# Reading a minibinder interface on ribosomal protein uL11

The target is protein uL11 of the large ribosomal subunit, from Pseudomonadota.

Target sequence: MAKKIAGYVKLQVPAGDAKPAPPIGPALGQRGLNIMEFCKAFNAKTAQMEKGTPIPVVITAYADRSFTFEMKLPPVSYFLKKASGIQSGAKTTGRGFIGKVTKAQVREIAEKKLPDLNCQSVDAAATMIEGSARSMGLQVVE

The starting design is an 86-residue minibinder: ERRPLFRFRIERDGRTYTGYLYFERFDDGLGVVEVRIVSPDGREKPIFAVFPYDPEEVRTDEDLRRFARRDVFDRIEEAVRRILDR

Computed backbone of the complex, before any changes:
């Protein structure tokens, strides 16, 4: 007999550092899911990643309180912040930008993120990522 | 370097997907299942699930295969088919 889905929990969880504290504990606890089982499994599967990397997680809760989860790639903003973190040492650019990224960096991020994006090509993904960079206040340079 | 516990195939919309199921055991009887679904174009879609198991019943790889066939696979296969429908 197929299990009925009771709902979904969407969280952003730091790699290697999932804890039963908020927001994870209350989010899973509200649905009766075993918080410690999730934390242990997530930390084991992200042990080789840079600790603290923000990982979007979609948890599917079932009526019998079992669950599955999917881990997505870190958000585009995480990759953009890392790329721009190799900066001149200024807090702002003096033009209202908070930093810079190159088109080469954008393309590299596009290649990494493509599996999570609803895009059929790296070029389309790169265009979307340039838009995201501008929305964050980053200057896209050559 | 890890090896899958077993492989399986899913036919959907005229395409064949290959699934690889991995099972990691912890000392406290917690099992973590990872399933990698590879589409014909090489993209992977990993899914994870947690299954308690009896460490005294499941000692060898063959024990684990029996446990997985009996208690794990149908649950995972359903979850995989749902994700492929998205």
């Amino acid at each position: 007999m197929a299990k009925k889905i009771a709902g979904y929990v969407k969280l952003q969880v730091p790699a290697g550092d999932a804890k039963p504290a908020p927001p994870i504990g209350p989010a899973l606890g509200q649905r009766g899911l075993n918080i410690m089982e999730f934390c242990k499994a997530f930390n084991a599967k992200t042990a080789q990643m840079e600790k603290g990397t923000p990982i979007p997680v979609v948890i599917t809760a079932y009526a019998d309180r079992s669950f599955t989860f999917e881990m997505k790639l870190p958000p585009v903003s995480y990759f953009l912040k890392k790329a721009s973190g190799i900066q001149s040492g200024a807090k702002t650019t003096g033009r209202g930008f908070i930093g810079k990224v190159t088109k080469a960096q954008v393309r590299e991020i596009a290649e990494k993120k493509l599996p999570d994006l609803n895009c059929q090509s790296v070029d389309a993904a790169a265009t979307m990522i340039e838009g995201s960079a501008r929305s964050m206040g980053l200057q896209v340079v050559e | 370097e890890r090896r899958p516990l077993f492989r399986f195939r899913i036919e959907r919309d005229g395409r064949t997907y290959t699934g690889y199921l991995y099972f990691e055991r912890f000392d406290d009887g917690l099992g973590v299942v990872e399933v990698r679904i590879v589409s014909p174009d090489g993209r992977e879609k990993p899914i994870f699930a947690v299954f308690p198991y009896d460490p005294e019943e499941v000692r060898t790889d063959e024990d684990l295969r029996r446990f997985a066939r009996r208690d794990v696979f149908d649950r995972i296969e359903e979850a995989v088919r749902r994700i492929l429908d998205r």

The site combines a target helix, carrying Glu37, Lys40, Ala41, Ala44 and Lys45, with strands carrying Tyr62 and the stretch from Phe67 to Met71. The target's Lys3 and Ile5 lie in a loop alongside. The binder meets this surface with several strands and a helix.

All structures here are computed, as is every verdict on whether a change helps, hurts or leaves binding alone; nothing was measured. Each variant is built on, and compared with, the best design so far, called the reference.

## F26V+P52Q

What happens when the binder's Phe26, in strand 2, shrinks to valine and Pro52, in strand 4, becomes glutamine?

Result: The pair is predicted to improve binding. Phe26 rests on the target's Lys40 and Ala44, whereas valine keeps only Ala44, and the salt bridge to Lys40 passes from the binder's Asp28 to Asp27. Pro52 has no steady contact, but the glutamine amide hydrogen-bonds to the target's Glu37. Either change could account for the gain. Both are carried forward in the new reference.

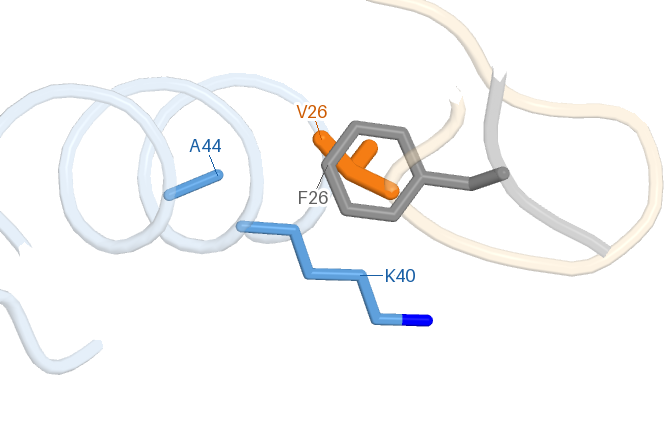
F26V beside the target's Lys40 and Ala44, with the old side chain gray, the new one orange and target residues blue. Throughout, dashed lines are the polar contacts of just the one model drawn; the discussion ignores those that don't recur across predictions.

## F48V+R75H

How does the interface respond to valine in place of Phe48, in strand 4, and histidine in place of Arg75, in the binder's helix?

Result: The modelled interaction gets much weaker. Phe48 lies against the target's Lys45, Phe69 and Met71 and forms a backbone hydrogen bond with Phe69. Valine preserves that bond but falls short of Met71. His75 still touches the target's Lys3 without placing a full positive charge beside it, while the binder's Glu78 loses contact with the target's Ala2. A poorly filled hydrophobic patch is a plausible cause, though the pairing leaves this open.

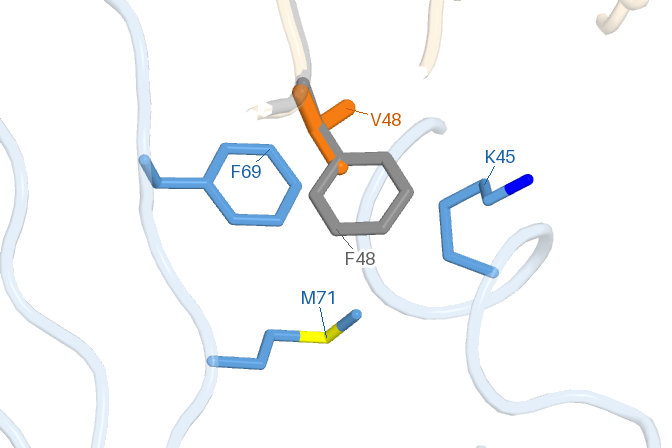
F48V with the target's Lys45, Phe69 and Met71.

## P46R+F48K

What if strand 4 takes positive charges, with arginine for Pro46 and lysine for Phe48?

Result: This is predicted to be severely damaging. In the reference, Pro46 only grazes the target's Phe69 and Glu70, while Phe48 is well packed. The variant cannot be placed reliably on the target, so its contacts are unknown. Lysine at 48 would bring a charge against hydrophobic side chains and close to the target's Lys45, a likely mismatch.

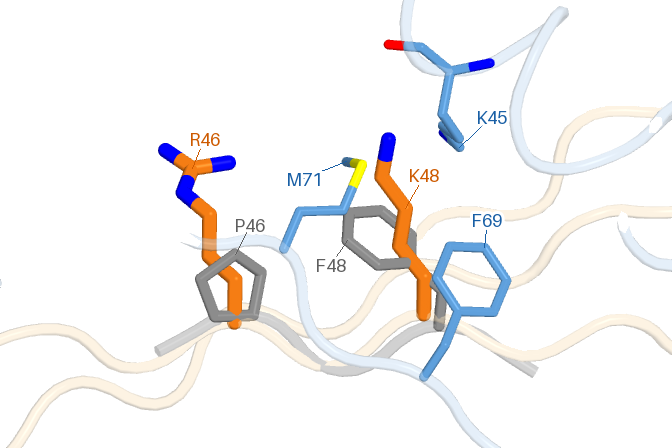
F48K and P46R laid onto the reference pose, with the target's Lys45, Phe69 and Met71.

## V26Y+I83Y

What do tyrosines do at Val26 in strand 2 and Ile83 in the binder's helix?

Result: They are predicted to impair binding. Tyr26 touches the target's Ala44 just as valine does, so its bulk brings no new partner, and the salt bridge with the target's Lys40 reverts from Asp27 to Asp28. Tyr83 gives up isoleucine's contact with the target's Glu70. Either could contribute, and the reference keeps Val26 and Ile83.

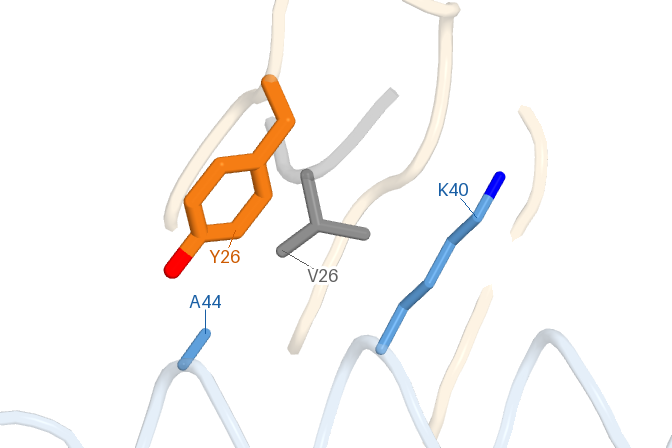
V26Y with the target's Lys40 and Ala44.

## E24L+F48W

What follows when Glu24, in strand 2, becomes leucine and Phe48 grows to tryptophan?

Result: The modelled interaction weakens sharply. Leu24 packs against the target's Ala44 and Lys45 but cannot replace glutamate's salt bridge to that lysine. Trp48 retains the contacts of phenylalanine and adds the target's Glu70, and Val26 now reaches Lys40. The extra contact evidently does not compensate. The lost charge pair may be responsible, or the larger ring may fit poorly.

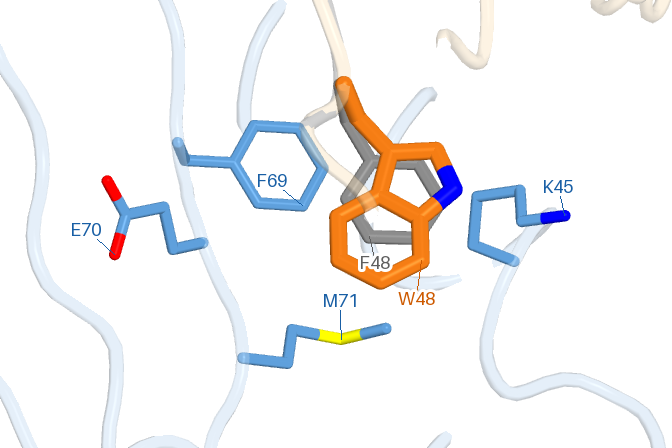
F48W with the target's Lys45, Phe69, Glu70 and Met71.

## E34Q+R75W

How does the binder fare with glutamine for Glu34, in strand 3, and tryptophan for Arg75?

Result: A large loss of binding is predicted. Glu34 also forms a salt bridge with the target's Lys45, and the neutral amide reduces this to a hydrogen bond. Trp75 removes the like-charge pairing with the target's Lys3 and spreads over Lys3, Tyr62, Phe67 and Thr68. Again, broader packing accompanies a lost salt bridge to Lys45, and again it fails to rescue the variant.

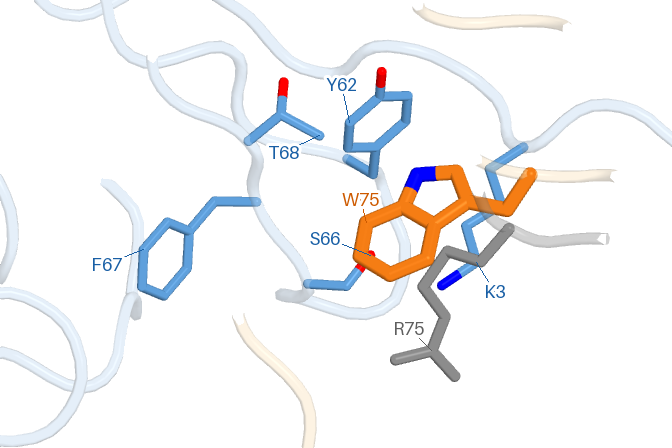
R75W with the target's Lys3, Tyr62, Ser66, Phe67 and Thr68.

## I47Y+R75H

What is the effect of tyrosine at Ile47, in strand 4, together with histidine at Arg75?

Result: The combination is predicted to be damaging. Ile47 sits against the target's Thr68; tyrosine stays there and adds a hydrogen bond. His75 remains in touch with the target's Lys3, with less charge conflict than arginine. These contacts do not explain the loss. The drop is smaller than with F48V+R75H, which hints that Val48 contributed to that earlier result.

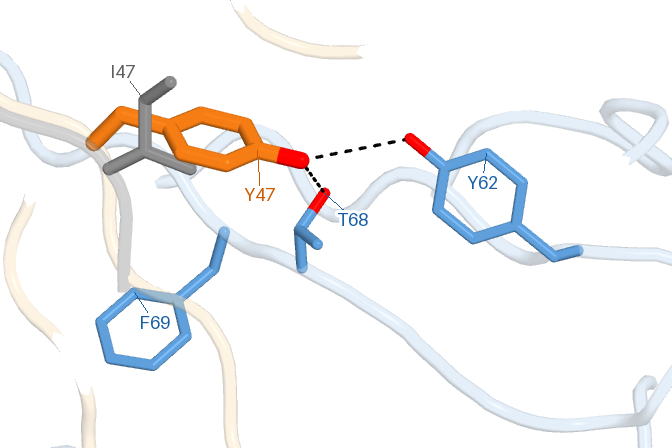
I47Y with the target's Tyr62, Thr68 and Phe69.

## I47A+R75A

And what if the same positions, Ile47 and Arg75, are both trimmed to alanine?

Result: The modelled interaction gets weaker. Ala47 no longer packs against the target's Thr68 and only brushes Phe69. Ala75 makes glancing contact with the target's Lys3, Tyr62 and Thr68, while Val26 picks up Lys40. Lost packing probably outweighs any relief of repulsion. No variant that replaces Arg75 has helped, although each also carries another change.

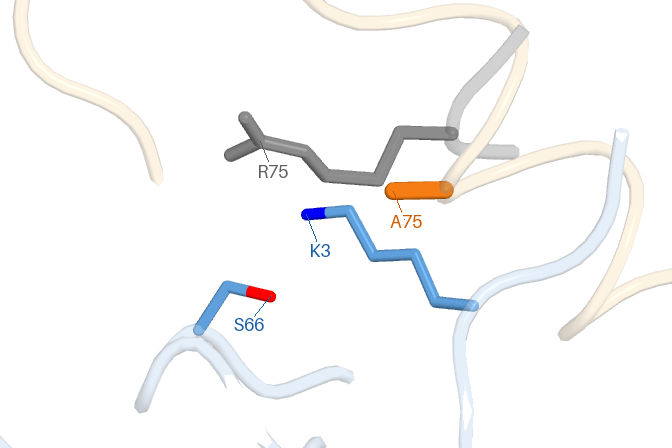
R75A with the target's Lys3 and Ser66.

## L30R

Leu30, in the binder's strand 3, lies against the target's Glu37 and Lys40. What does arginine do here?

Result: It is predicted to impair binding severely, and no dependable pose emerges. This change stands alone, so the effect belongs to position 30. Arginine might seem a partner for Glu37, but it would also approach Lys40. Leucine probably suits the spot because it covers the hydrocarbon stems of both residues without adding a charge.

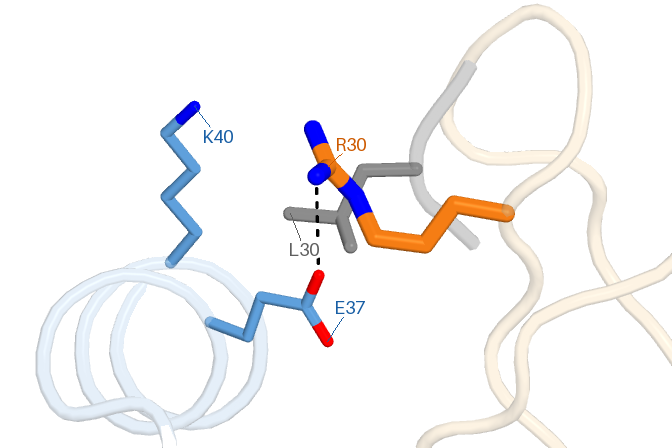
L30R with the target's Glu37 and Lys40.

## E34Q

What does the binder's Glu34 to glutamine change do by itself?

Result: On its own it is predicted to be damaging. The salt bridge with the target's Lys45 disappears, and the amide makes only marginal contact. Since the two side chains are nearly the same size, the negative charge is probably what matters. The loss is milder than with E34Q+R75W, suggesting that tryptophan added a cost there.

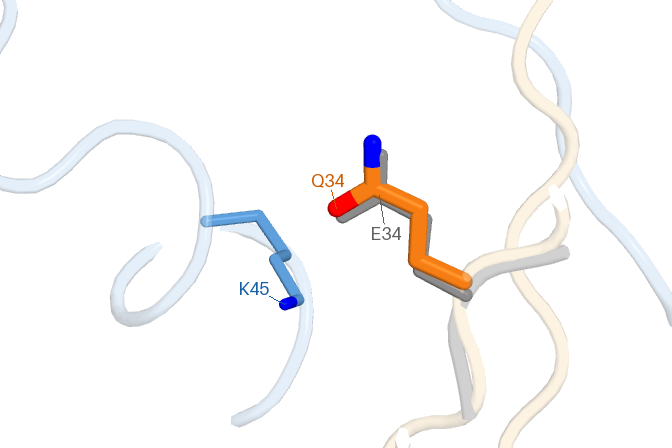
E34Q with the target's Lys45.

## I83M+R86Q

At the binder's C-terminal end, what comes of turning Ile83 into methionine and Arg86 into glutamine?

Result: Both together are predicted to be tolerated, with little difference from the reference. Ile83 packs against the target's Glu70 and Arg86 forms a salt bridge with it; neither replacement holds a steady contact. A charge pair at a flexible, exposed chain end may be worth little. This also casts doubt on the lost Glu70 contact as the explanation for V26Y+I83Y. The changes are not kept.

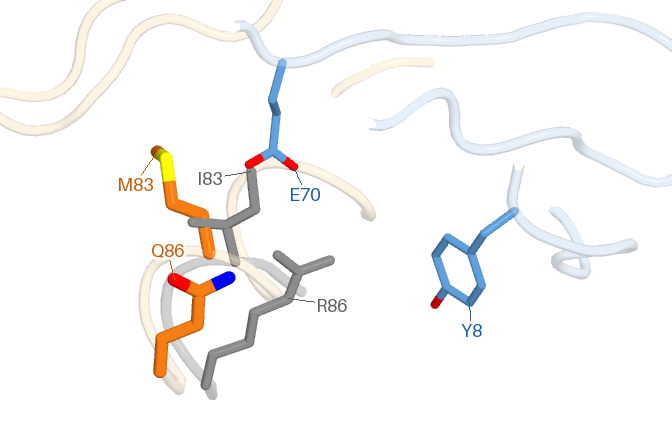
R86Q and I83M with the target's Tyr8 and Glu70.

## I47L

What happens when Ile47, in strand 4, is exchanged for its isomer leucine?

Result: The change is predicted to be advantageous. Both side chains pack against the target's Thr68, so the contacts alone do not explain the gain. Leucine branches farther from the backbone and may fit more comfortably. A medium aliphatic group would be consistent with the poorer tyrosine and alanine variants, though both also changed Arg75. Leu47 joins the reference.

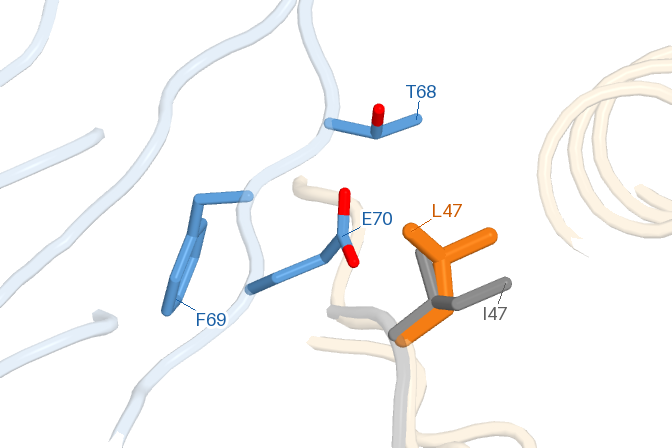
I47L with the target's Thr68, Phe69 and Glu70.

## L30R+I83V

With Leu47 in place, how does arginine at Leu30 fare alongside valine at Ile83?

Result: Predicted binding falls steeply. The reference has Leu30 against the target's Glu37 and Lys40, and Ile83 against Glu70, but the variant has no trustworthy placement. L30R alone behaved the same way, so it is the likely cause, and little can be learned about Val83.

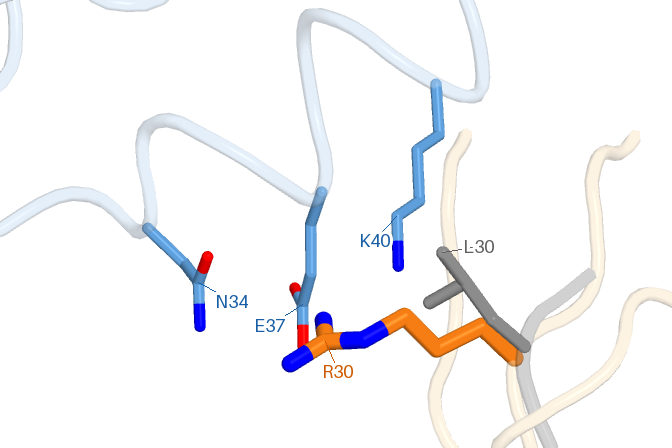
L30R laid onto the reference pose, with the target's Asn34, Glu37 and Lys40.

## P46V+F48Y

What do valine for Pro46 and tyrosine for Phe48 do to the binder's strand 4?

Result: The modelled interaction gets stronger. Tyr48 keeps the packing against the target's Lys45, Phe69 and Met71, along with the backbone hydrogen bond to Phe69. Val46, like proline, only skims the target's Glu70, and the binder's Arg75 stops packing against Lys3. No new contact explains the gain. Valine may suit a strand better than proline, while tyrosine preserves the ring shape, but their contributions cannot be separated. Both enter the reference.

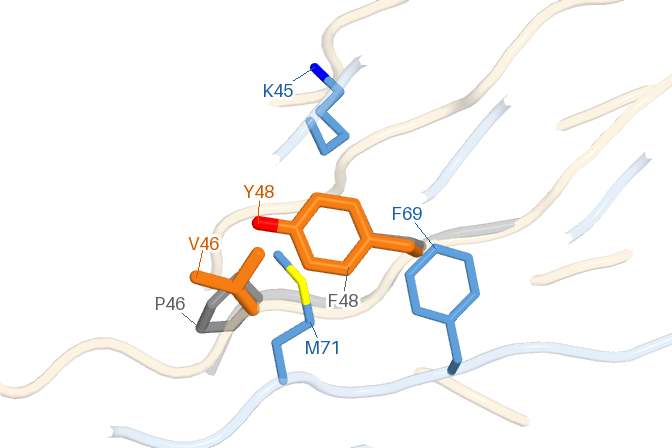
F48Y and P46V with the target's Lys45, Phe69 and Met71.

## E24Y+A49L

What if Glu24 becomes tyrosine and Ala49, in strand 4, becomes leucine?

Result: The pair is predicted to be strongly damaging. Tyr24 packs against the target's Lys45 and hydrogen-bonds to it, but the salt bridge is gone. Leu49 presses on the target's Thr68, which alanine scarcely reaches. The binder's Val26 gains contact with Lys40 and Ala41, and Val50 with Ala41. As with E24L+F48W, removing the acid accompanies a large loss despite added packing, although crowding by Leu49 could also contribute.

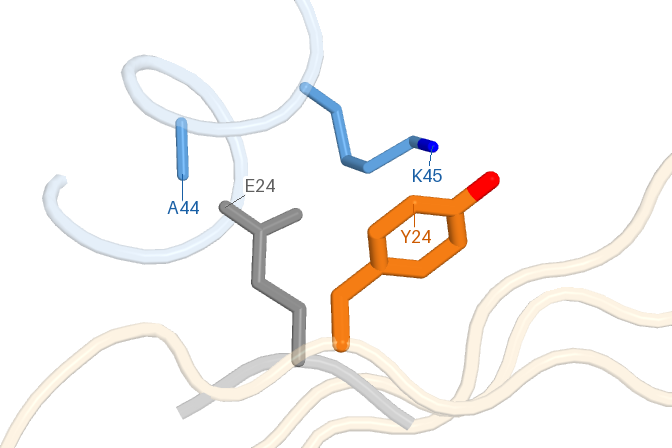
E24Y with the target's Ala44 and Lys45.

## D13E+Q52P

What follows from lengthening the binder's loop residue Asp13 to glutamate and returning Gln52 to proline?

Result: Predicted binding is essentially unchanged. Position 13 has no steady target contact in either form. Pro52 loses the hydrogen bond to the target's Glu37 and only brushes that residue. The bond therefore seems dispensable here, which points indirectly to F26V as the more useful part of F26V+P52Q. The reference retains Asp13 and Gln52.

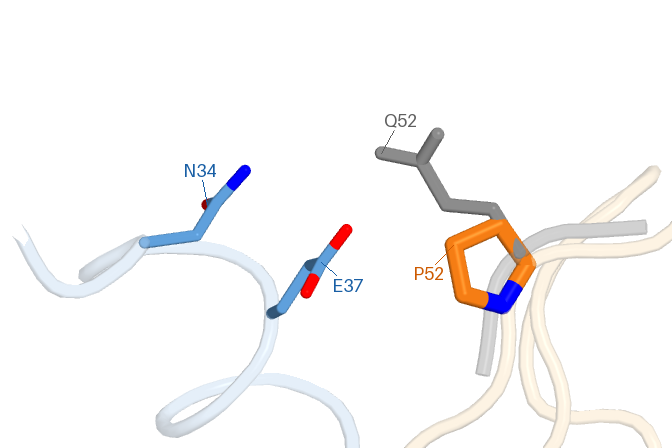
Q52P with the target's Asn34 and Glu37.

## R36K

What does lysine do in place of Arg36, in the binder's strand 3?

Result: It is predicted to be tolerated, with no clear gain or loss. Neither side chain makes steady contact with the target, and the positive charge is conserved. Arg36 stays.

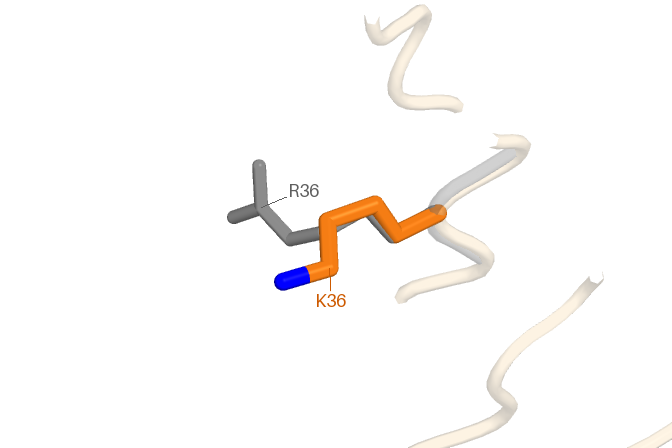
R36K, with no target residue close enough to be drawn.

## The final design

The best design carries F26V+P46V+I47L+F48Y+P52Q. It is predicted to bind far better than the starting design, and its modelled interface is confident.

Final sequence: ERRPLFRFRIERDGRTYTGYLYFERVDDGLGVVEVRIVSPDGREKVLYAVFQYDPEEVRTDEDLRRFARRDVFDRIEEAVRRILDR

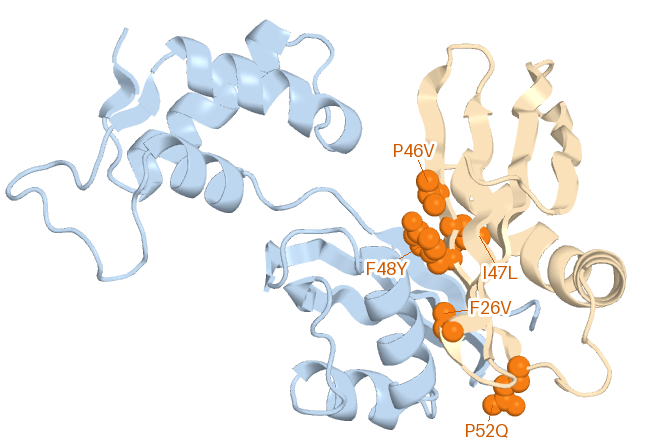
The final complex, with the target pale blue, the binder pale orange and side chains that differ from the start shown as orange spheres.

## What this target wants from a binder

The predictions favor acids around the target's Lys45. The evidence is direct for the binder's Glu34 and comes from paired changes for Glu24. Neutral replacements fare worse even when they add packing or offer a hydrogen bond.

They also favor a strand that pairs with the backbone of the target's Phe69 and places a tyrosine or phenylalanine at binder position 48, against Lys45, Phe69 and Met71. Variants with valine, lysine or tryptophan there all do badly, though each has another change. Beside it, the preferred residues are leucine at 47, against the target's Thr68, and valine at 46 in combination with Tyr48.

Along the target's helix, the models favor modest aliphatic side chains: the binder's Leu30 over Glu37 and Lys40, and probably Val26 on Ala44, with Asp27 pairing with Lys40. The binder's Val32 and Val50 also pack in this region but were never varied. Positions 13, 36, 52, 83 and 86 accept at least some substitutions.

The predictions argue against arginine at binder position 30, against neutralizing the partners of Lys45, and against adding bulk merely to touch more of the target.